# Shaping a minibinder against Csx3

The starting design is a 67-residue minibinder with three helices, modelled on the bacterial CRISPR-associated protein Csx3.

Target sequence: MEVEIDVSSLYSGAAKLRELDEYLNKVALLAGQGNVVIIHGAGPIWLYLKIAHFLHGRARKLIYRSPVTGDMIIFDHDPF

Starting design: GSEELYSEEEEKEKIKELAKFAEKAKKEADGDIDEISMRTSNFMLRVGLPDTNPKAIAVALKIVAKQ

Predicted starting complex, target first:
């Protein structure tokens, strides 16, 4: 199953490091387990890196959907 | 001033420096994502590259979040 997560939907105003646990709780609910997760939307680089790291234990494949460069596979835990 | 736009050439150079910085941060922090993410974000602010830049995000993800 493919799940799209708009990173800008995780926060209001500016993303704040002290709210990271709240953002990751939302990501966990949206991503589920064993899915293909597509991350996109406005957000700071530190948040993207933390989300991607968090998803290693949850998503089977992670795609960054860049508005400039298109889809980019970040990791793929399913070799087939 | 701080409101000056940067060219596509300047953006490419900043992103090349970001890639080098992220590789170094990953190695030095021994995989500590909290430290790597903060170092990377601080670097972008220091060089004047918006920390929301999609090209920078793509490069950093490939370096830092790849298995």
């Amino acid at each position: 199953m493919e799940v799209e997560i708009d990173v800008s939907s995780l926060y209001s105003g500016a993303a704040k490091l002290r709210e990271l646990d709240e953002y990751l709780n939302k990501v966990a609910l949206l991503a589920g387990q064993g899915n293909v997760v597509i991350i996109h939307g406005a957000g700071p680089i530190w948040l993207y890196l933390k989300i991607a790291h968090f998803l290693h234990g949850r998503a089977r494949k992670l795609i960054y959907r860049s508005p400039v460069t298109g889809d980019m596979i970040i990791f793929d835990h399913d070799p087939f | 001033g701080s409101e000056e736009l940067y060219s596509e050439e300047e953006e490419k150079e900043k992103i090349k420096e970001l890639a080098k910085f992220a590789e170094k941060a990953k190695k030095e922090a021994d995989g500590d994502i909290d430290e790597i993410s903060m170092r990377t974000s601080n670097f972008m602010l220091r060089v004047g590259l918006p920390d929301t830049n999609p090209k920078a995000i793509a490069v950093a993800l490939k370096i830092v979040a790849k298995q």

The binder's second and third helices lie against a target helix bearing Ile45, Trp46, Tyr48 and Leu49. The third also reaches across the target's strands at Tyr64, Met72 and Ile74. Binder Asp34 forms a salt bridge with target Lys50, and binder Asp51 shares a backbone hydrogen bond with target Ile45.

All structures and effects described here are computed, not measured, and may not reflect real binding. Each step edits the current lead, meaning the best design so far, and is compared with it.

## The helical binding face

The first step is A60I, and the predicted verdict is destabilizing for binding. Binder Ala60, in the third helix, rests against target Ile45. Isoleucine also reaches target Leu49, but binder Ser37 and Thr40 lose their contact with that leucine. The branched side chain probably crowds a space that suits a methyl group.

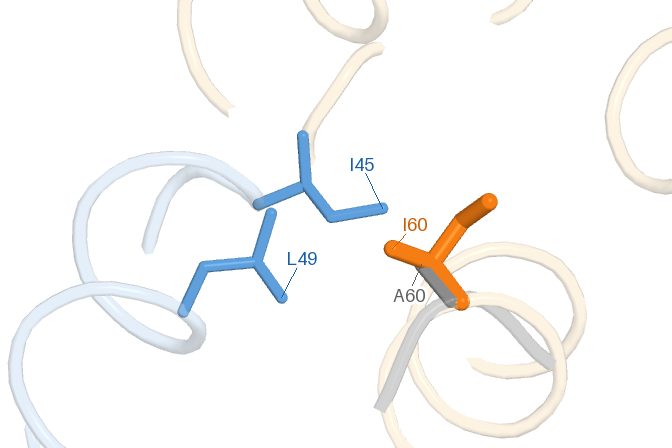
A60I beside target Ile45 and Leu49, with the old side chain in gray, the new one in orange and target residues in blue. The close-ups each come from a single predicted structure, whose polar contacts are dashed; the description keeps to bonds found in a majority of the models.

The L61K/K66R variant is predicted to be strongly affinity-reducing. Binder Leu61 nestles among target Tyr48, Leu49, Tyr64 and Ile74, while binder Lys66 only grazes target His56 and Ile74. The variant cannot be placed reliably on the target. Burying a charge in the hydrophobic pocket is the likelier cause, although neither edit is tested alone.

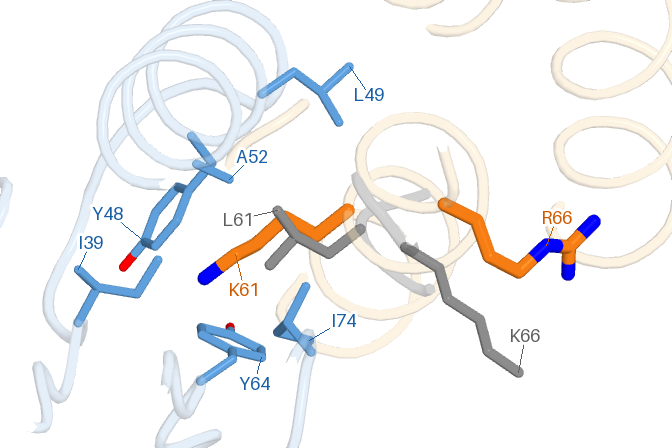
L61K/K66R laid onto the earlier design's pose, with target Ile39, Tyr48, Leu49, Ala52, Tyr64 and Ile74.

Next the binder is changed by I33Q/A58F, and a large impairment of binding is expected. Glutamine at binder position 33 keeps target His53 but gives up Leu49. Phenylalanine at 58 adds target Thr69 to alanine's contacts with Tyr64 and Met72. The binder's tail makes new hydrogen bonds, yet its Ile57 loses target Ile45 and its Leu61 loses target Leu49. Gains at the rim apparently fail to repay looser central packing.

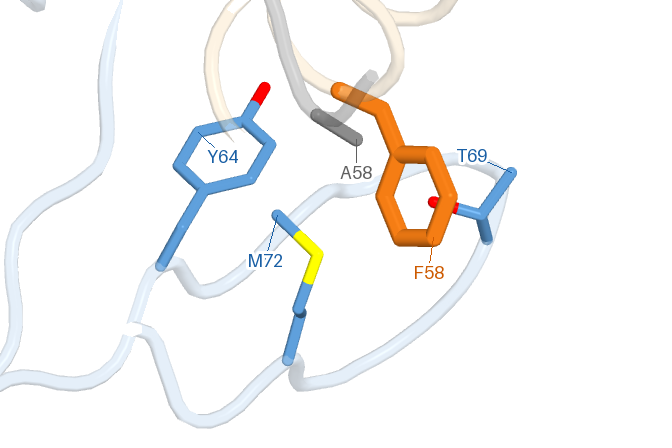
A58F with target Tyr64, Thr69 and Met72.

Set against the current lead, P54D/V64F is predicted to bind about the same. Binder Pro54 leans on target Pro67 and Val68, whereas aspartate keeps Val68 and hydrogen-bonds to target Tyr64 and Ser66. Phenylalanine at binder position 64 meets target Leu49 as valine does, while binder Ser37 slips off it. The edits may each be harmless or may cancel, and neither is kept.

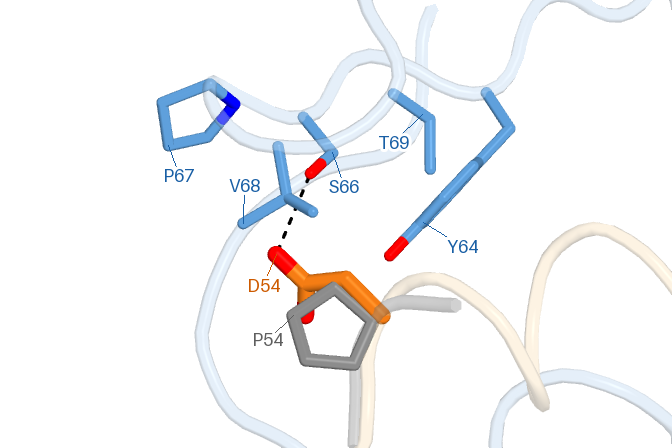
P54D with target Tyr64, Ser66, Pro67, Val68 and Thr69.

The computed binding outcome for A56W is a large loss. At this third-helix position, alanine and tryptophan alike only brush target Ile45, so the big ring adds no real packing there. Meanwhile binder Ile33 loses target Leu49, and the backbone of binder Ala65 loses its hydrogen bond to target His56. Making room for the ring may shift how the binder sits.

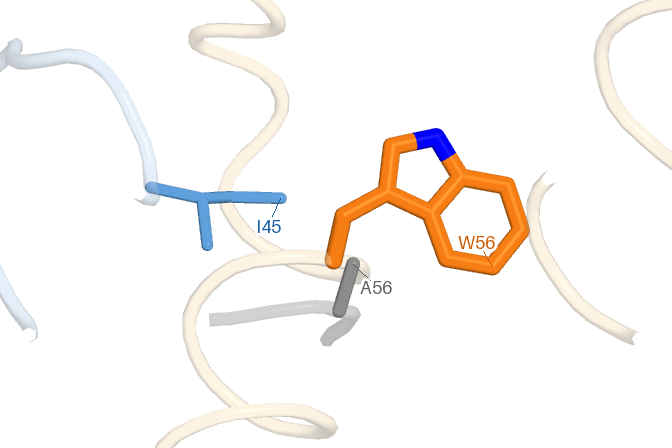
A56W with target Ile45.

For I33M/S37G, both in the second helix, the modelled verdict is destabilizing for binding. Methionine preserves isoleucine's contacts with target Leu49 and His53, but glycine gives up most of serine's packing against target Trp46 and Leu49. The bond from binder Ala65 to target His56 also goes. Glycine could leave a gap and loosen the helix, though its effect cannot be separated from methionine's.

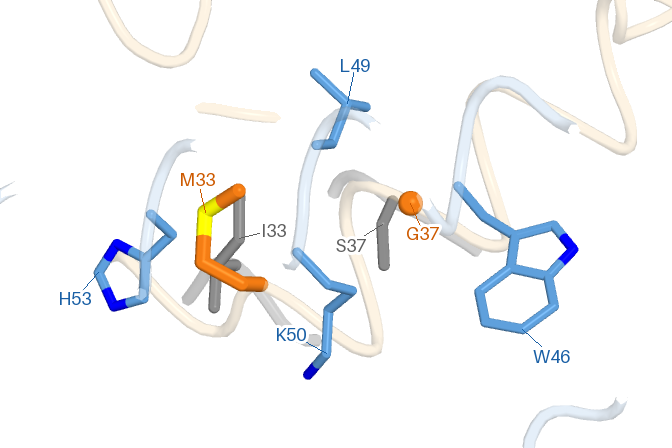
I33M/S37G with target Trp46, Leu49, Lys50 and His53.

The S37A variant is predicted to be affinity-enhancing. Alanine retains target Trp46 and Leu49 and adds Lys50, while binder Pro54 loses target Pro67. Alanine favors a helix more than serine or glycine does, and it offers this largely nonpolar patch a methyl group with no hydroxyl to bury, which plausibly explains the gain. The variant becomes the current lead.

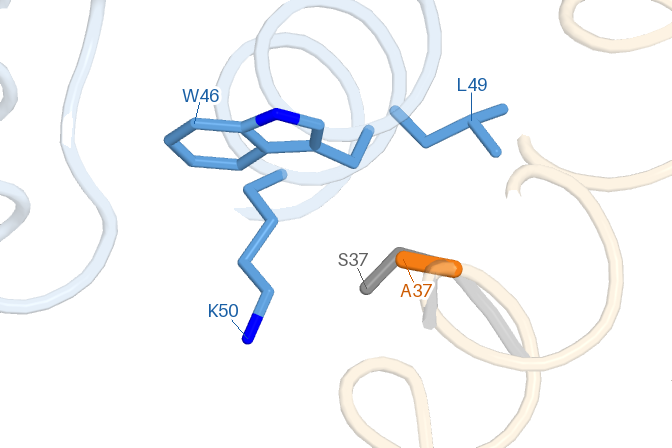
S37A with target Trp46, Leu49 and Lys50.

## The connecting loop, third helix and tail

The lead is now changed by T52L, and the predicted result is a severe impairment of binding. Binder Thr52, in the loop before the third helix, lies against target Gly43. Leucine extends to target Ala42 as well, but distant binder Ile33 loses target Leu49. A larger residue so close to the target's backbone may tilt the binder.

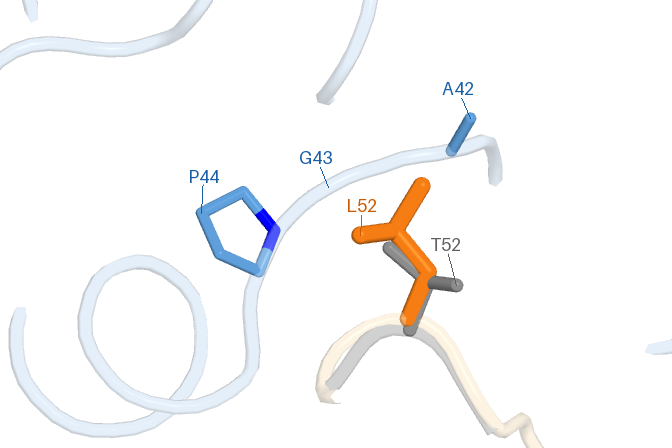
T52L with target Ala42, Gly43 and Pro44.

Compared with the current lead, Q67L is expected to bind more weakly. The binder's terminal Gln67 rests on target His56, whereas leucine only skims target His56 and Ile74. Binder Pro54 regains target Pro67, but the new hydrophobic side chain seems to find nowhere to bury itself.

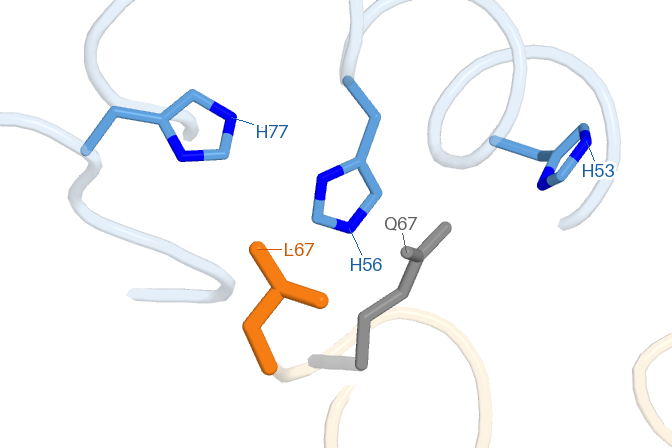
Q67L with target His53, His56 and His77.

For K62Y, the predicted binding outcome is a loss. Lysine and tyrosine at this third-helix position both lie against target Met72, and nothing else shifts. The contacts do not explain the difference.

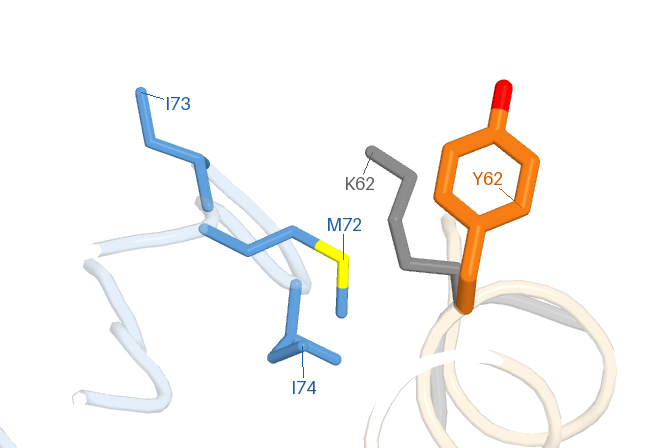
K62Y with target Met72, Ile73 and Ile74.

The computed verdict on A60E/Q67E is strongly destabilizing for binding. Like isoleucine earlier, glutamate at binder position 60 reaches both Ile45 and Leu49 of the target, while binder residues 37 and 40 lose Leu49. Binder Glu67 makes a backbone hydrogen bond to target His56 as binder Ala65 loses its own. Crowding at 60, now with a charge among nonpolar groups, is a reasonable explanation, but the tail edit may contribute.

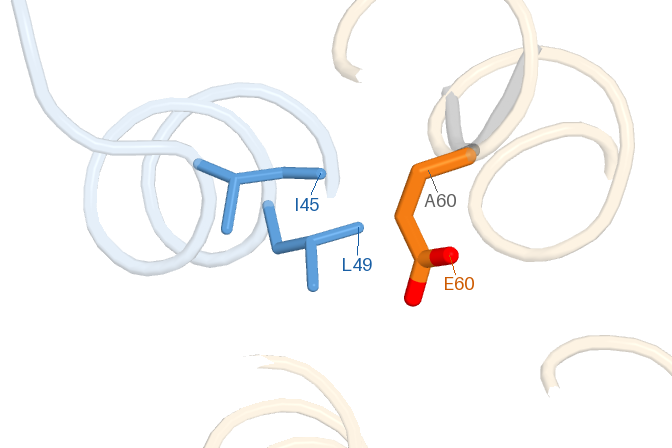
A60E with target Ile45 and Leu49.

## The first helix and the patch around target Ile45

In complex with the target, E8K/A22V is modelled as an affinity-enhancing change. Both positions belong to the binder's first helix, and neither holds a lasting target contact before or after. Elsewhere, binder Pro54 regains target Pro67, and binder Ala65 trades its hydrogen bond to target His56 for packing against Ile74. The effect seems indirect, perhaps through internal packing or charge balance, and cannot be assigned to either edit. Both join S37A in the current lead.

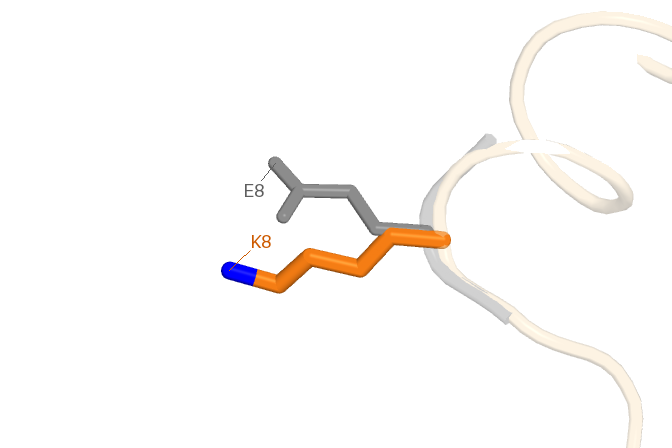
E8K, with no target residue near enough to be drawn.

When the binder is changed by I57L, a large impairment of binding is predicted. Binder Ile57 sits among target Ile45, Tyr48 and Tyr64, and leucine touches the same residues, so the contacts alone offer no explanation. The two side chains are isomers that branch at different carbons, which suggests that this pocket is sensitive to exact shape.

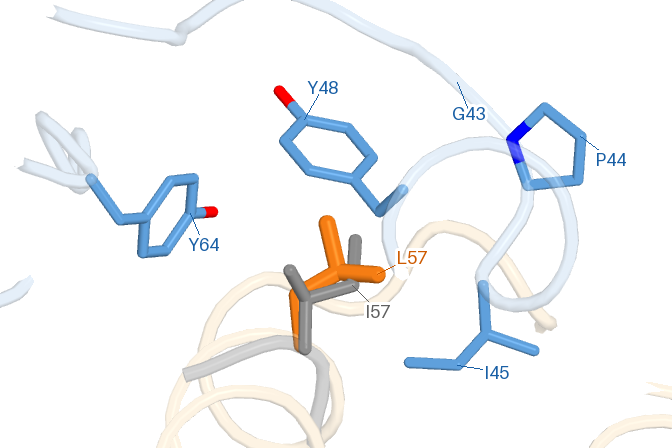
I57L with target Gly43, Pro44, Ile45, Tyr48 and Tyr64.

The A29S/T40A variant and the current lead are expected to bind about equally. Binder position 29 has no stable target contact in either. Alanine at 40 largely withdraws from target Ile45 and Leu49, while binder Ala60 picks up Leu49, possibly compensating. The edits are not carried forward.

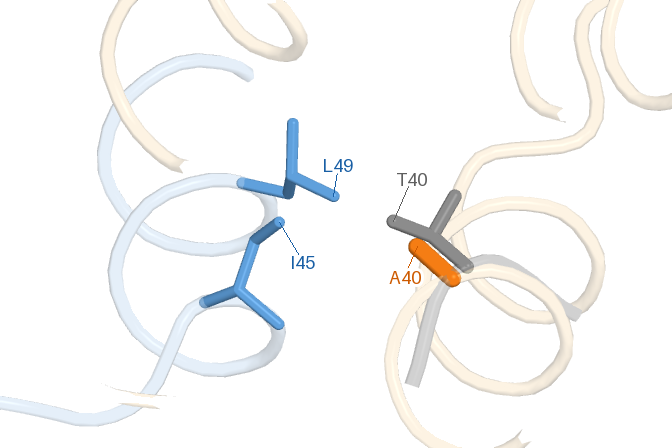
T40A with target Ile45 and Leu49.

For K20R, the predicted binding outcome is a wash. Neither side chain at this first-helix position engages the target consistently, and the positive charge is preserved, so the interface probably has little to respond to. The lead keeps its lysine.

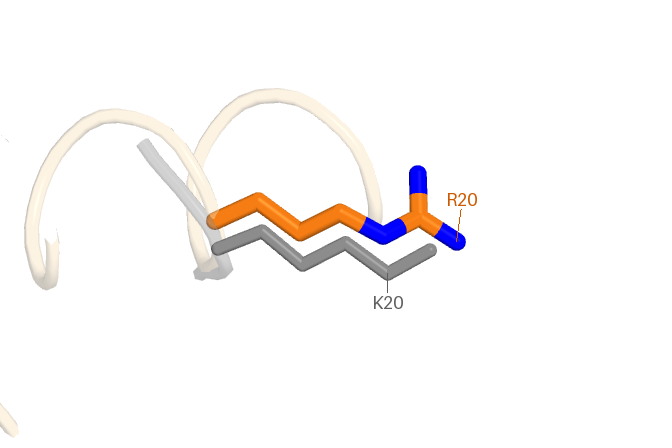
K20R, with no target residue within drawing distance.

The modelled verdict on S41T is neutral for binding. Serine and threonine at this second-helix position both make only glancing contact with target Ile45 and Trp46. Binder Ala37 loses target Lys50 at no evident cost, suggesting that this contact is not the main benefit of alanine there. The lead stays unchanged.

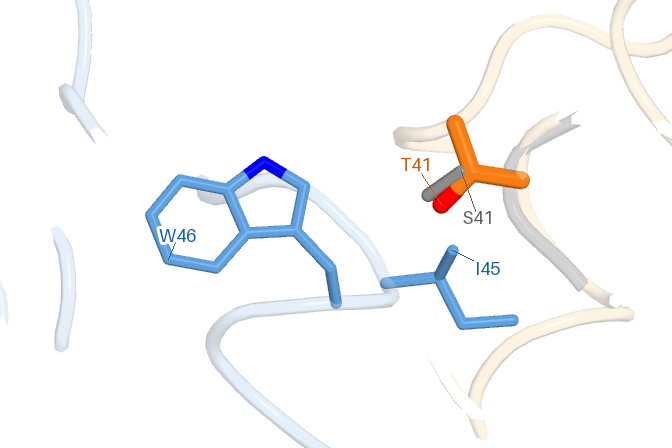
S41T with target Ile45 and Trp46.

The L18F/D30G variant is predicted to be sharply affinity-reducing. Binder Leu18 has no lasting target contact, but phenylalanine reaches from the first helix to target Ile45. Binder position 30, in a loop, remains unengaged. Binder Ala37 loses target Lys50, and binder Ala65 loses target Ile74. The ring might disturb the helical bundle, or glycine might loosen the loop, and this step cannot tell the two apart.

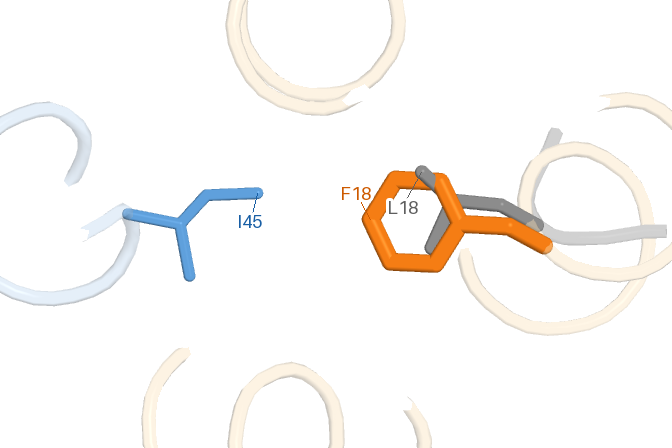
L18F with target Ile45.

## The whole interface

The best design overall carries E8K/A22V/S37A and is predicted to bind far better than the starting design.

Final design: GSEELYSKEEEKEKIKELAKFVEKAKKEADGDIDEIAMRTSNFMLRVGLPDTNPKAIAVALKIVAKQ

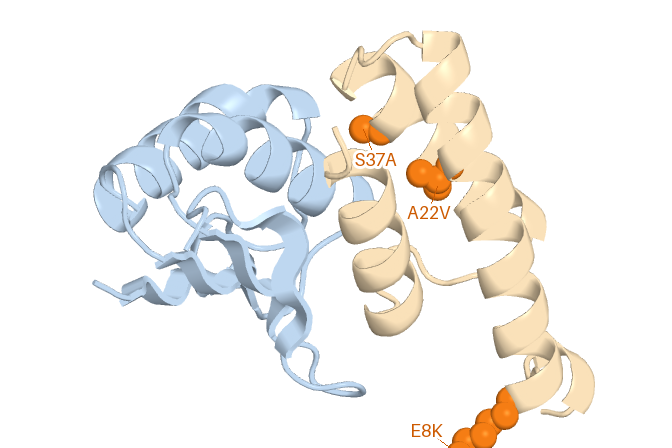
The final complex, with the target in pale blue, the binder in pale orange and side chains that differ from the start as orange spheres.

The predictions favor a close hydrophobic fit over target Ile45, Tyr48, Leu49 and Tyr64. Binder Ile57 and Leu61 sit at its center: position 57 prefers isoleucine even to leucine, and 61 appears to need a nonpolar side chain. Binder Ile33, Met44 and Val64 extend the packing along the target helix, while binder Ala58, Lys62 and Ala65 cover the strands. The salt bridge from binder Asp34 and the backbone bond from binder Asp51 persist, though neither residue is ever edited.

Where the helices approach closely, the predictions favor small side chains, notably alanine at binder positions 37 and 60. They also favor the binder's Lys8 and Val22 as a pair, away from the contact surface, and tolerate the variants tried at binder positions 20, 29, 40, 41, 54 and 64. They argue against added bulk at binder positions 52, 56 and 60, tyrosine at 62 and leucine at 67. Less certainly, because the edits come in pairs, they disfavor charge at 60 or 61, glycine at 30 or 37, and phenylalanine at 18 or 58. On this target, a side chain that reaches more residues often does so at the expense of packing elsewhere, so each edit is best judged across the whole interface.